# Pairing a minibinder with a strand of FtsQ

The surface this binder covers on FtsQ, a bacterial cell division protein, consists of an exposed β-strand, the loop leading into it and a neighbouring helical patch. The binder has 75 residues, with a helix and three strands.

Target sequence: MRVGHGRRSRRRGATTLKARSPSDATGRWKKVLGPPLRWLGVIMVLAGVGYGLWIGSQKLRDPKQFPLRQVRIEGQLHNLAEADFQPIAAGYLGQNFFMANLDELRATLATNPWVEEIAVRRWWPDIVEIKLRERVAFGYWGEHEMVDTNGQRFRPTVVRQPGSWPKLAGPAGHEKALIKTYRETRALLEPLGLKLVKLVQDERRAWWLTFDNGLEVYLGREQFEQRLQRLVRIYPQILAAQIDKIAVVDMRYVNGFAVRWKMGSPAPAAG

Starting binder: MSIDEEIFEEFKERIRKEIPLQPDWDDFSIFLFVPRRDEETGEWLEYLFEIEIERDEDGITLKINLVAILPYEED

Computed backbone of the complex, before any changes:
């Protein structure tokens, strides 16, 4: 039968020694609290930054804090006037500098037919700058359009500074070719005192010229340059002396031309 | 200025073909270039004739006038 001596000694010693290790329990609390407390501090800093960004964002969007106060328009205006876009731009005054929809403003201003290019930008702290370039008209195109010097057609609503513009017409896509042909033809005919005011290429590619004195010239489809040179040659010899009596010169003939006289004008006799 | 009837007879068929091209014109003339060599100098010239066209019930009457003599235009 074993006597309980060995069990009694171990139990007393173990109990006393374990009572002196309360620091291990304290250390566990430190470890548990340390990581959560640091992570809570990080969350608080991130929340504070996020709140600060939110507040700053709300103030940046407030029209009372950052109102647009000026619209500055830059460009040379001949057919455009401030009345064309000032009412549109005025609607943006008092809007927030950062929130104003300048793409919409640009798009609305760009609907004016006279606008070739337009850029709209913010200028800190309260200015919207509008840079625009007006189209440079070359001439009229058909009944209701104009063509610019780049061969672009547009339909103006108003013409404030009328020029001495020729009337052009032709097939779609021929705008640059007609501008070139007009310039070249004018250069040949103006030294003769003939001012070309209308140049038309019809659907069949036939050429029709009209001058400021009312003379019409038919050049047809074929041999445009040869027929034009023939006109240049014969004009001072035959046509110039009688120009007031001539309505039409038809150059479409191979070895000649036809002249339609004005109503009530007798056909001239030679000699 | 004289009318060269020999020239007229040479181009008579062409003139008749060209008149119908302008049926709706009331008052018109056709001008024709006729190259001729000058017998004296041997140079080429262009004679420019005006053809006045009168239409009546009996047909077409042509009146031919020489209106200019120009230097000959070549290719």
């Amino acid at each position: 039968m074993r006597v309980g001596h060995g069990r009694r000694s171990r139990r007393r010693g173990a109990t006393t020694l374990k009572a002196r290790s309360p620091s291990d329990a304290t250390g566990r609390w430190k470890k548990v609290l340390g990581p959560p407390l640091r992570w809570l501090g990080v969350i608080m800093v991130l929340a504070g930054v996020g709140y600060g960004l939110w507040i700053g964002s709300q103030k940046l969007r407030d029209p009372k804090q950052f109102p647009l106060r000026q619209v500055r328009i830059e460009g040379q205006l001949h057919n455009l006037a401030e009345a064309d876009f000032q009412p549109i731009a005025a609607g943006y005054l008092g809007q927030n500098f950062f929130m104003a929809n300048l793409d919409e403003l640009r798009a609305t201003l760009a609907t004016n037919p006279w606008v070739e290019e337009i850029a709209v930008r913010r200028w800190w702290p309260d200015i919207v700058e509008i840079k625009l370039r007006e189209r440079v008209a070359f001439g009229y195109w058909g009944e209701h359009e104009m063509v610019d010097t780049n061969g672009q057609r547009f339909r103006p609503t108003v013409v404030r500074q009328p020029g001495s513009w020729p009337k052009l017409a032709g097939p779609a896509g021929h705008e640059k070719a007609l501008i070139k042909t007009y310039r070249e033809t004018r250069a040949l005919l103006e030294p003769l005192g003939l001012k070309l005011v209308k140049l038309v290429q019809d659907e069949r590619r036939a050429w029709w010229l009209t001058f400021d004195n009312g003379l019409e010239v038919y050049l047809g489809r074929e041999q445009f340059e040869q027929r034009l040179q023939r006109l240049v040659r014969i004009y001072p010899q035959i046509l110039a002396a009688q120009i007031d009596k001539i309505a039409v010169v038809d150059m479409r003939y191979v070895n000649g031309f036809a002249v339609r006289w004005k109503m009530g004008s007798p056909a001239p006799a030679a000699g | 200025m004289s009318i060269d009837e020999e020239i007229f007879e040479e181009f008579k068929e062409r003139i008749r073909k060209e008149i119908p091209l302008q049926p709706d014109w009331d008052d018109f003339s056709i001008f024709l270039f006729v190259p001729r060599r000058d017998e004296e100098t041997g140079e080429w010239l262009e004679y420019l004739f005006e053809i006045e066209i009168e239409r009546d019930e009996d047909g077409i009457t042509l009146k031919i006038n020489l209106v200019a003599i120009l230097p000959y235009e070549e290719d």

Every structure and binding effect here comes from computation, and none is an experimental measurement. Each mutant is built on and compared with the reference, the best design so far. All substitutions are in the binder.

## The binder's sheet and the helical patch

Problem: What does E54V do in the binder's second strand?

Solution: It is predicted to be neutral. Neither glutamate nor valine makes lasting contact with FtsQ, which may explain why the charge is dispensable. The starting design remains the reference.

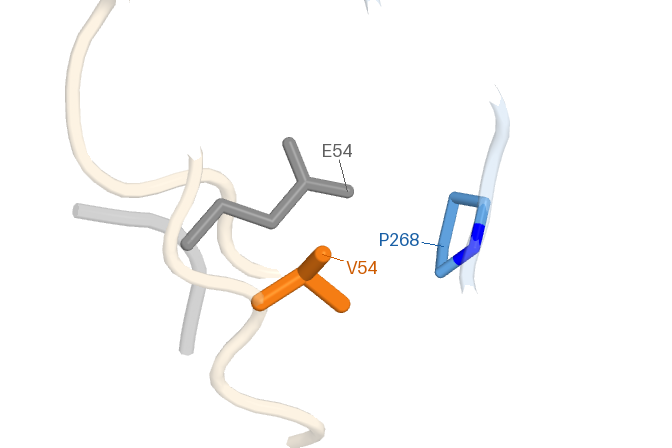
E54V is shown with target Pro268, with the old side chain in gray, the new in orange and the target in blue. Throughout, dashed lines are the polar contacts of just the one model drawn; the description keeps to bonds found in a majority of the models.

Problem: How does F31L/F33W fare in the first strand?

Solution: Predicted affinity falls sharply, and both phenylalanines stay. The backbone hydrogen bonds to target Phe257 and Asn255 survive, but Leu31 lacks Phe31's contact with target Ile238, and Trp33 lacks Phe33's with target Ile234. Binder Leu48 also leaves target Phe257. A poorer hydrophobic fit against the helical patch is the likely cause, though neither substitution is tested alone.

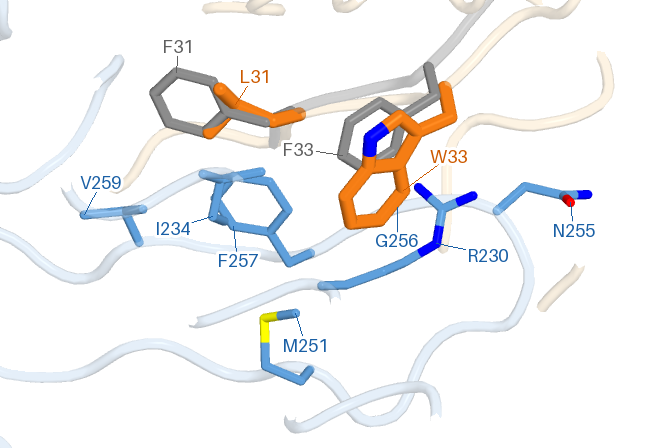
F31L/F33W is shown among target residues including Arg230, Ile234, Asn255, Phe257 and Val259.

Problem: What follows from A68L/E73D, in the third strand and the tail beyond it?

Solution: Predicted affinity holds steady, so the reference stands. Leu68 rests against target Gln237 and Ile238, where alanine only grazed Ile238. However, the shorter Asp73 gives up Glu73's salt bridge to target Arg233, and binder Leu48 and Leu70 lose target Phe257 and Gln237, respectively. Gains and losses may cancel.

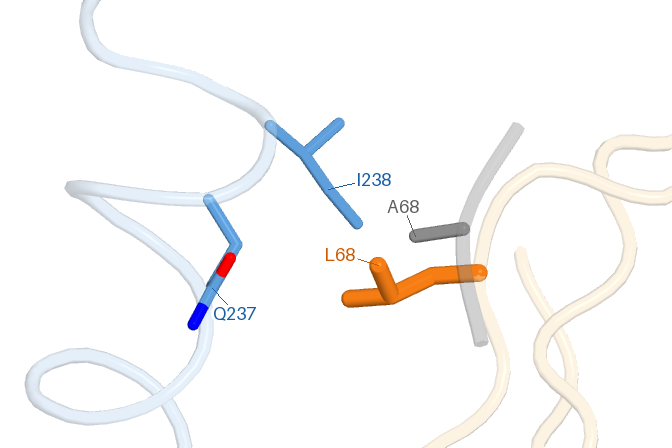
A68L appears beside target Gln237 and Ile238.

Problem: In the same region, what is the effect of V67G/E73L?

Solution: The pair is predicted to be strongly deleterious and is dropped. In the reference, Val67 leans on target Ile238 and Glu73 pairs with target Arg233. The mutant cannot be placed reliably on FtsQ, so its contacts are unknown. Glycine removes a hydrophobic side chain and tends to destabilize strands, making it a plausible but unproven culprit.

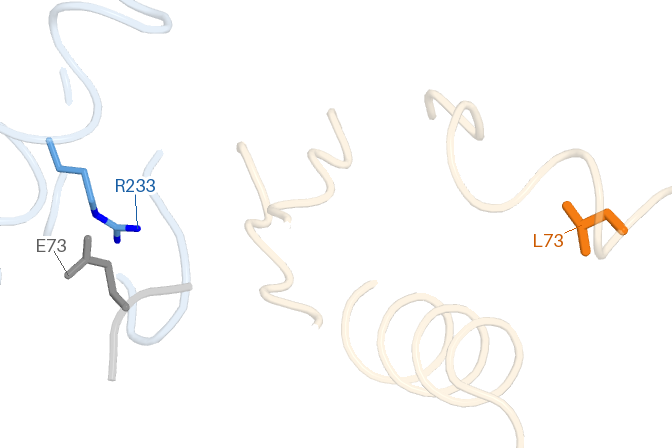
E73L is shown with target Arg233, with the mutant overlaid on the earlier design's position.

## The paired strand and the loop before it

Problem: What happens with S29L in the first strand?

Solution: Predicted affinity falls steeply, so serine stays. Ser29 hydrogen-bonds to target Trp261, whereas leucine touches that residue without the bond, although backbone pairing with target Val259 persists. Binder Trp25 also trades target Val248, Val259 and Arg260 for Tyr253. The site seems to suit a small polar side chain, with extra bulk disturbing its neighbours.

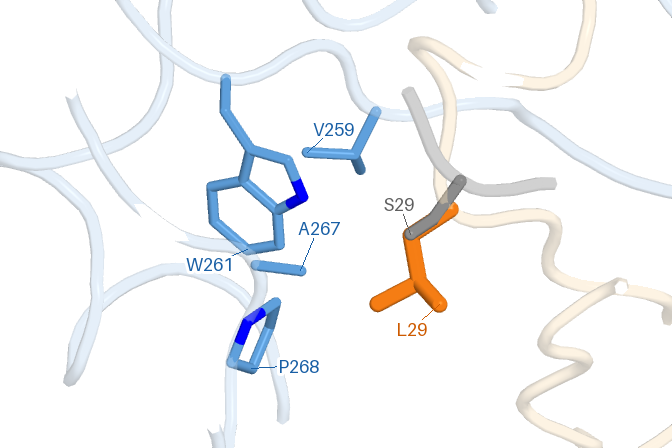
S29L is shown with target Val259, Trp261, Ala267 and Pro268.

Problem: How does the loop before that strand respond to E18W/L21Q?

Solution: The mutant is predicted to be neutral and is not kept. Position 18 has no stable target contact either way, and Gln21 loses leucine's faint touch on target Tyr253. Binder Trp25 sheds some packing, perhaps offset by new contacts elsewhere, including a salt bridge from binder Glu46 to target Arg230.

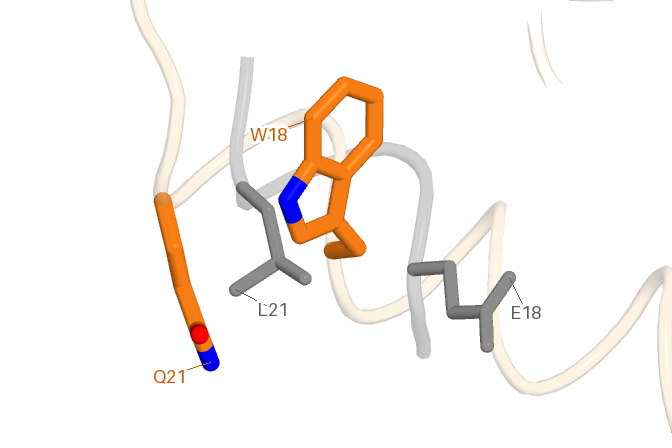
E18W/L21Q is shown with the old binder overlaid on the new placement and no target residue near enough to draw.

Problem: Back in the first strand, what does I30K do?

Solution: Predicted affinity falls, and isoleucine is retained. Both side chains only skim target Phe257 and Ala258, so the contacts do not explain the result. One possibility is that β-branched isoleucine supports the strand better than lysine.

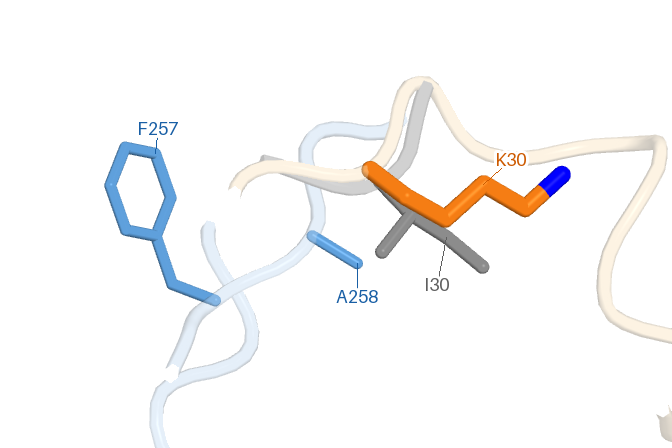
I30K appears next to target Phe257 and Ala258.

Problem: What comes of Q22M/E46H, in the loop and second strand?

Solution: There is little change in predicted affinity, and the reference stays. Gln22's hydrogen bond to target Tyr253 and Glu46's salt bridge to target Arg233 both fade to glancing contacts. These polar links may contribute little because water competes for the same groups.

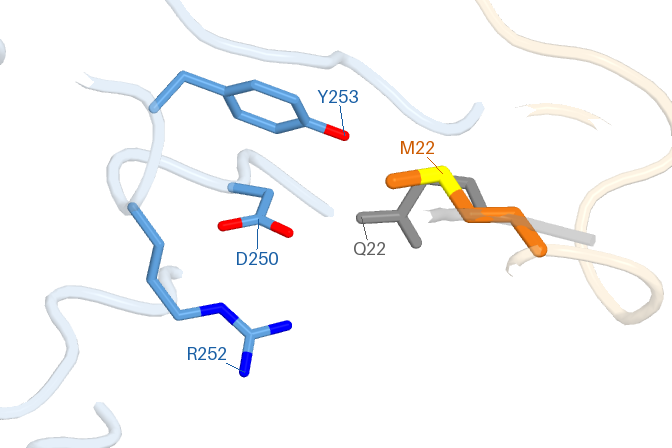
Q22M is shown with target Asp250, Arg252 and Tyr253.

Problem: How does the loop substitution D24N fare?

Solution: It is predicted to be deleterious and is set aside. Asp24 lies just within reach of target Arg260, while Asn24 has no persistent contact, and binder Asp27 stops nestling against target Trp261. Since the two side chains are similar in size, lost attraction to the arginine is a reasonable inference.

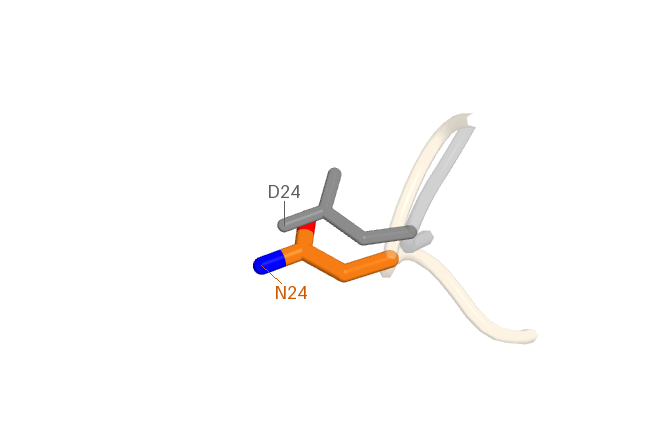
D24N is shown with no target residue in drawing range.

## The binder's amino terminus, helix and adjoining loop

Problem: What does M1L do at the start of the chain?

Solution: Predicted affinity rises, and this mutant becomes the reference. Met1 only brushes target Gly271, and Leu1 has no settled target contact, so the contacts at this position leave the gain unexplained.

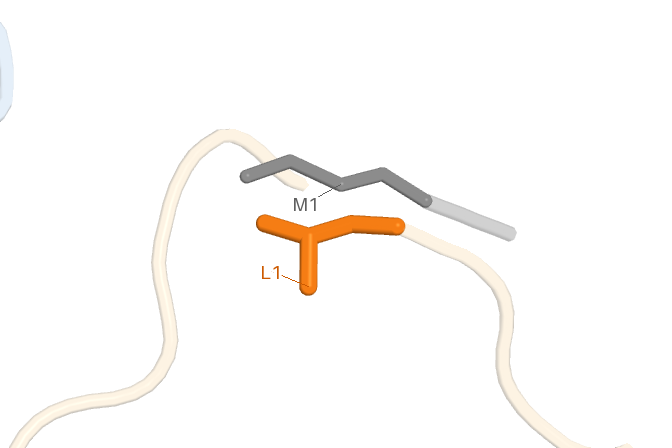
M1L is shown with the old binder overlaid on the new placement and no target residue close enough to include.

Problem: With Leu1 in place, what is the effect of R14Q/L21E, in the helix and loop?

Solution: The pair is predicted to be beneficial and is carried forward. Position 14 makes no lasting target contact before or after. Position 21 already hydrogen-bonds through its backbone to target Tyr253 in the M1L reference, and glutamate keeps that bond. Binder Trp25 gains contact with target Asp250. The loop may sit more favorably, but neither substitution can be credited alone.

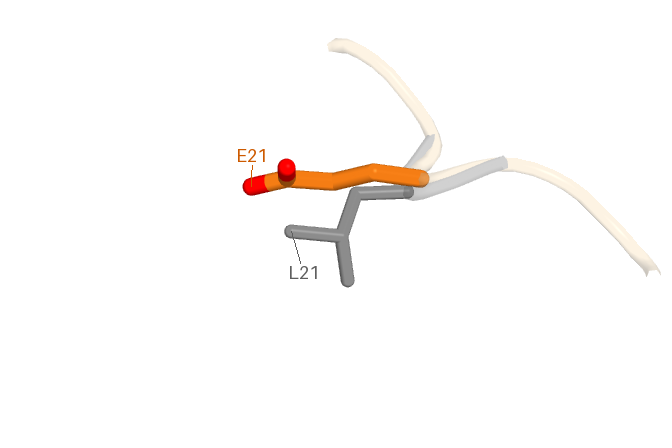
L21E is shown without target residues, as none lies close enough.

Problem: What does E18W do by itself on this reference?

Solution: Predicted affinity falls markedly, so Glu18 stays. Tryptophan makes a hydrogen bond to target Tyr253 that glutamate did not, but binder Pro20 and Glu21 lose their hold on that tyrosine, and Trp25 leaves target Asp250. The large ring appears to displace a better loop arrangement. E18W was tolerated alongside L21Q in the starting design, so its cost seems to depend on the surrounding sequence.

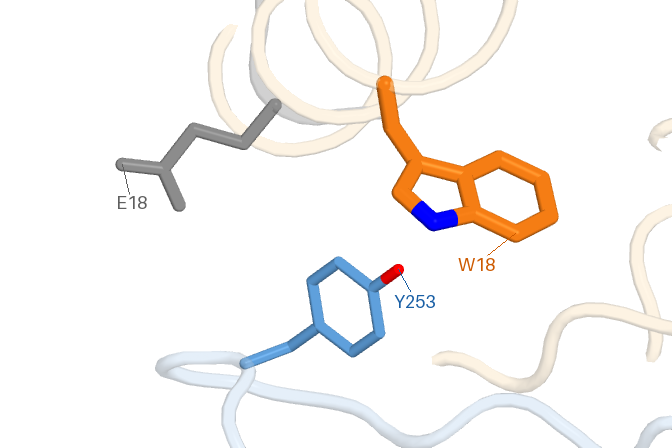
E18W is shown with target Tyr253, with the old binder overlaid on the new placement.

## The flanks of the strand pair

Problem: How does F28Y/E46Y, in the first and second strands, compare?

Solution: Predicted affinity is about the same, and the reference is unchanged. Either ring at position 28 only grazes target Val259, Arg260 and Trp261. Tyr46 replaces the salt bridge to target Arg233 with a light touch, and binder Phe31 loses contact with target Trp261. As with Q22M/E46H, the salt bridge looks dispensable.

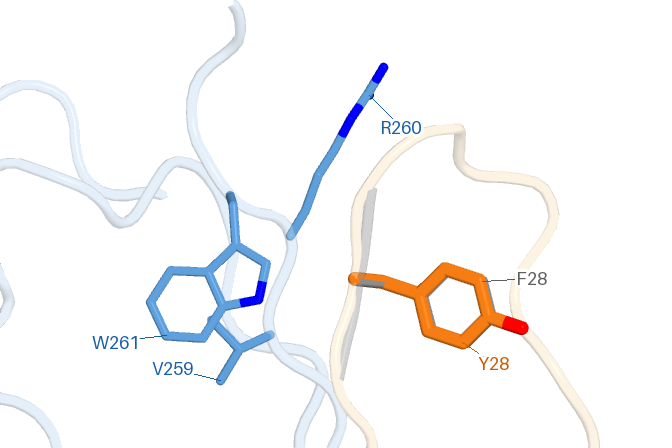
F28Y appears alongside target Val259, Arg260 and Trp261.

Problem: What happens with E18W/E73R, in the loop and tail?

Solution: The combination is predicted to be highly deleterious and is discarded. Neither glutamate holds a steady target contact in the current reference. In the mutant, Trp18 lies against target Tyr253, and Arg73 brings its positive charge up to target Arg233. The binder shifts, Pro20 and Glu21 lose target Tyr253, and Trp25 loses target Val248. Repulsion may contribute, but E18W alone already carries a large predicted cost.

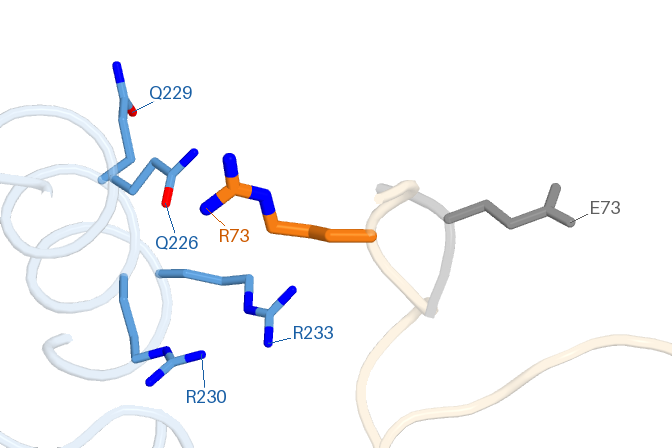
E73R is shown with target Gln226, Gln229, Arg230 and Arg233.

## The interface as a whole

The best design is M1L/R14Q/L21E, with a confidently modelled interface and a predicted affinity far above that of the start.

Final binder: LSIDEEIFEEFKEQIRKEIPEQPDWDDFSIFLFVPRRDEETGEWLEYLFEIEIERDEDGITLKINLVAILPYEED

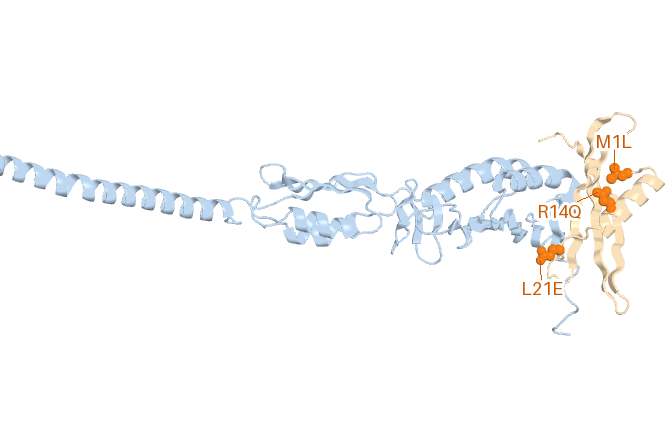
The final complex has FtsQ in pale blue, the binder in pale orange and the M1L/R14Q/L21E side chains as orange spheres.

The predictions favor a binder whose residues 27, 29, 31 and 33 pair through the backbone with target Trp261, Val259, Phe257 and Asn255. Among the side chains tried, they prefer small, polar serine at 29, isoleucine at 30, and phenylalanines at 31 and 33 that reach target Ile238 and Ile234. Hydrophobic binder residues Leu48, Val67 and Leu70 cover more of that helical patch.

In the binder's loop, they favor an acidic residue at 24, the broad ring of Trp25 across the target's sheet, and Pro20 and the backbone of residue 21 against target Tyr253. Salt bridges to target Arg233 appear optional. The changes to avoid, on these predictions, are bulk at 29, lysine at 30, loss of charge at 24, the pairs F31L/F33W and V67G/E73L, and tryptophan at 18 once the loop is seated on target Tyr253.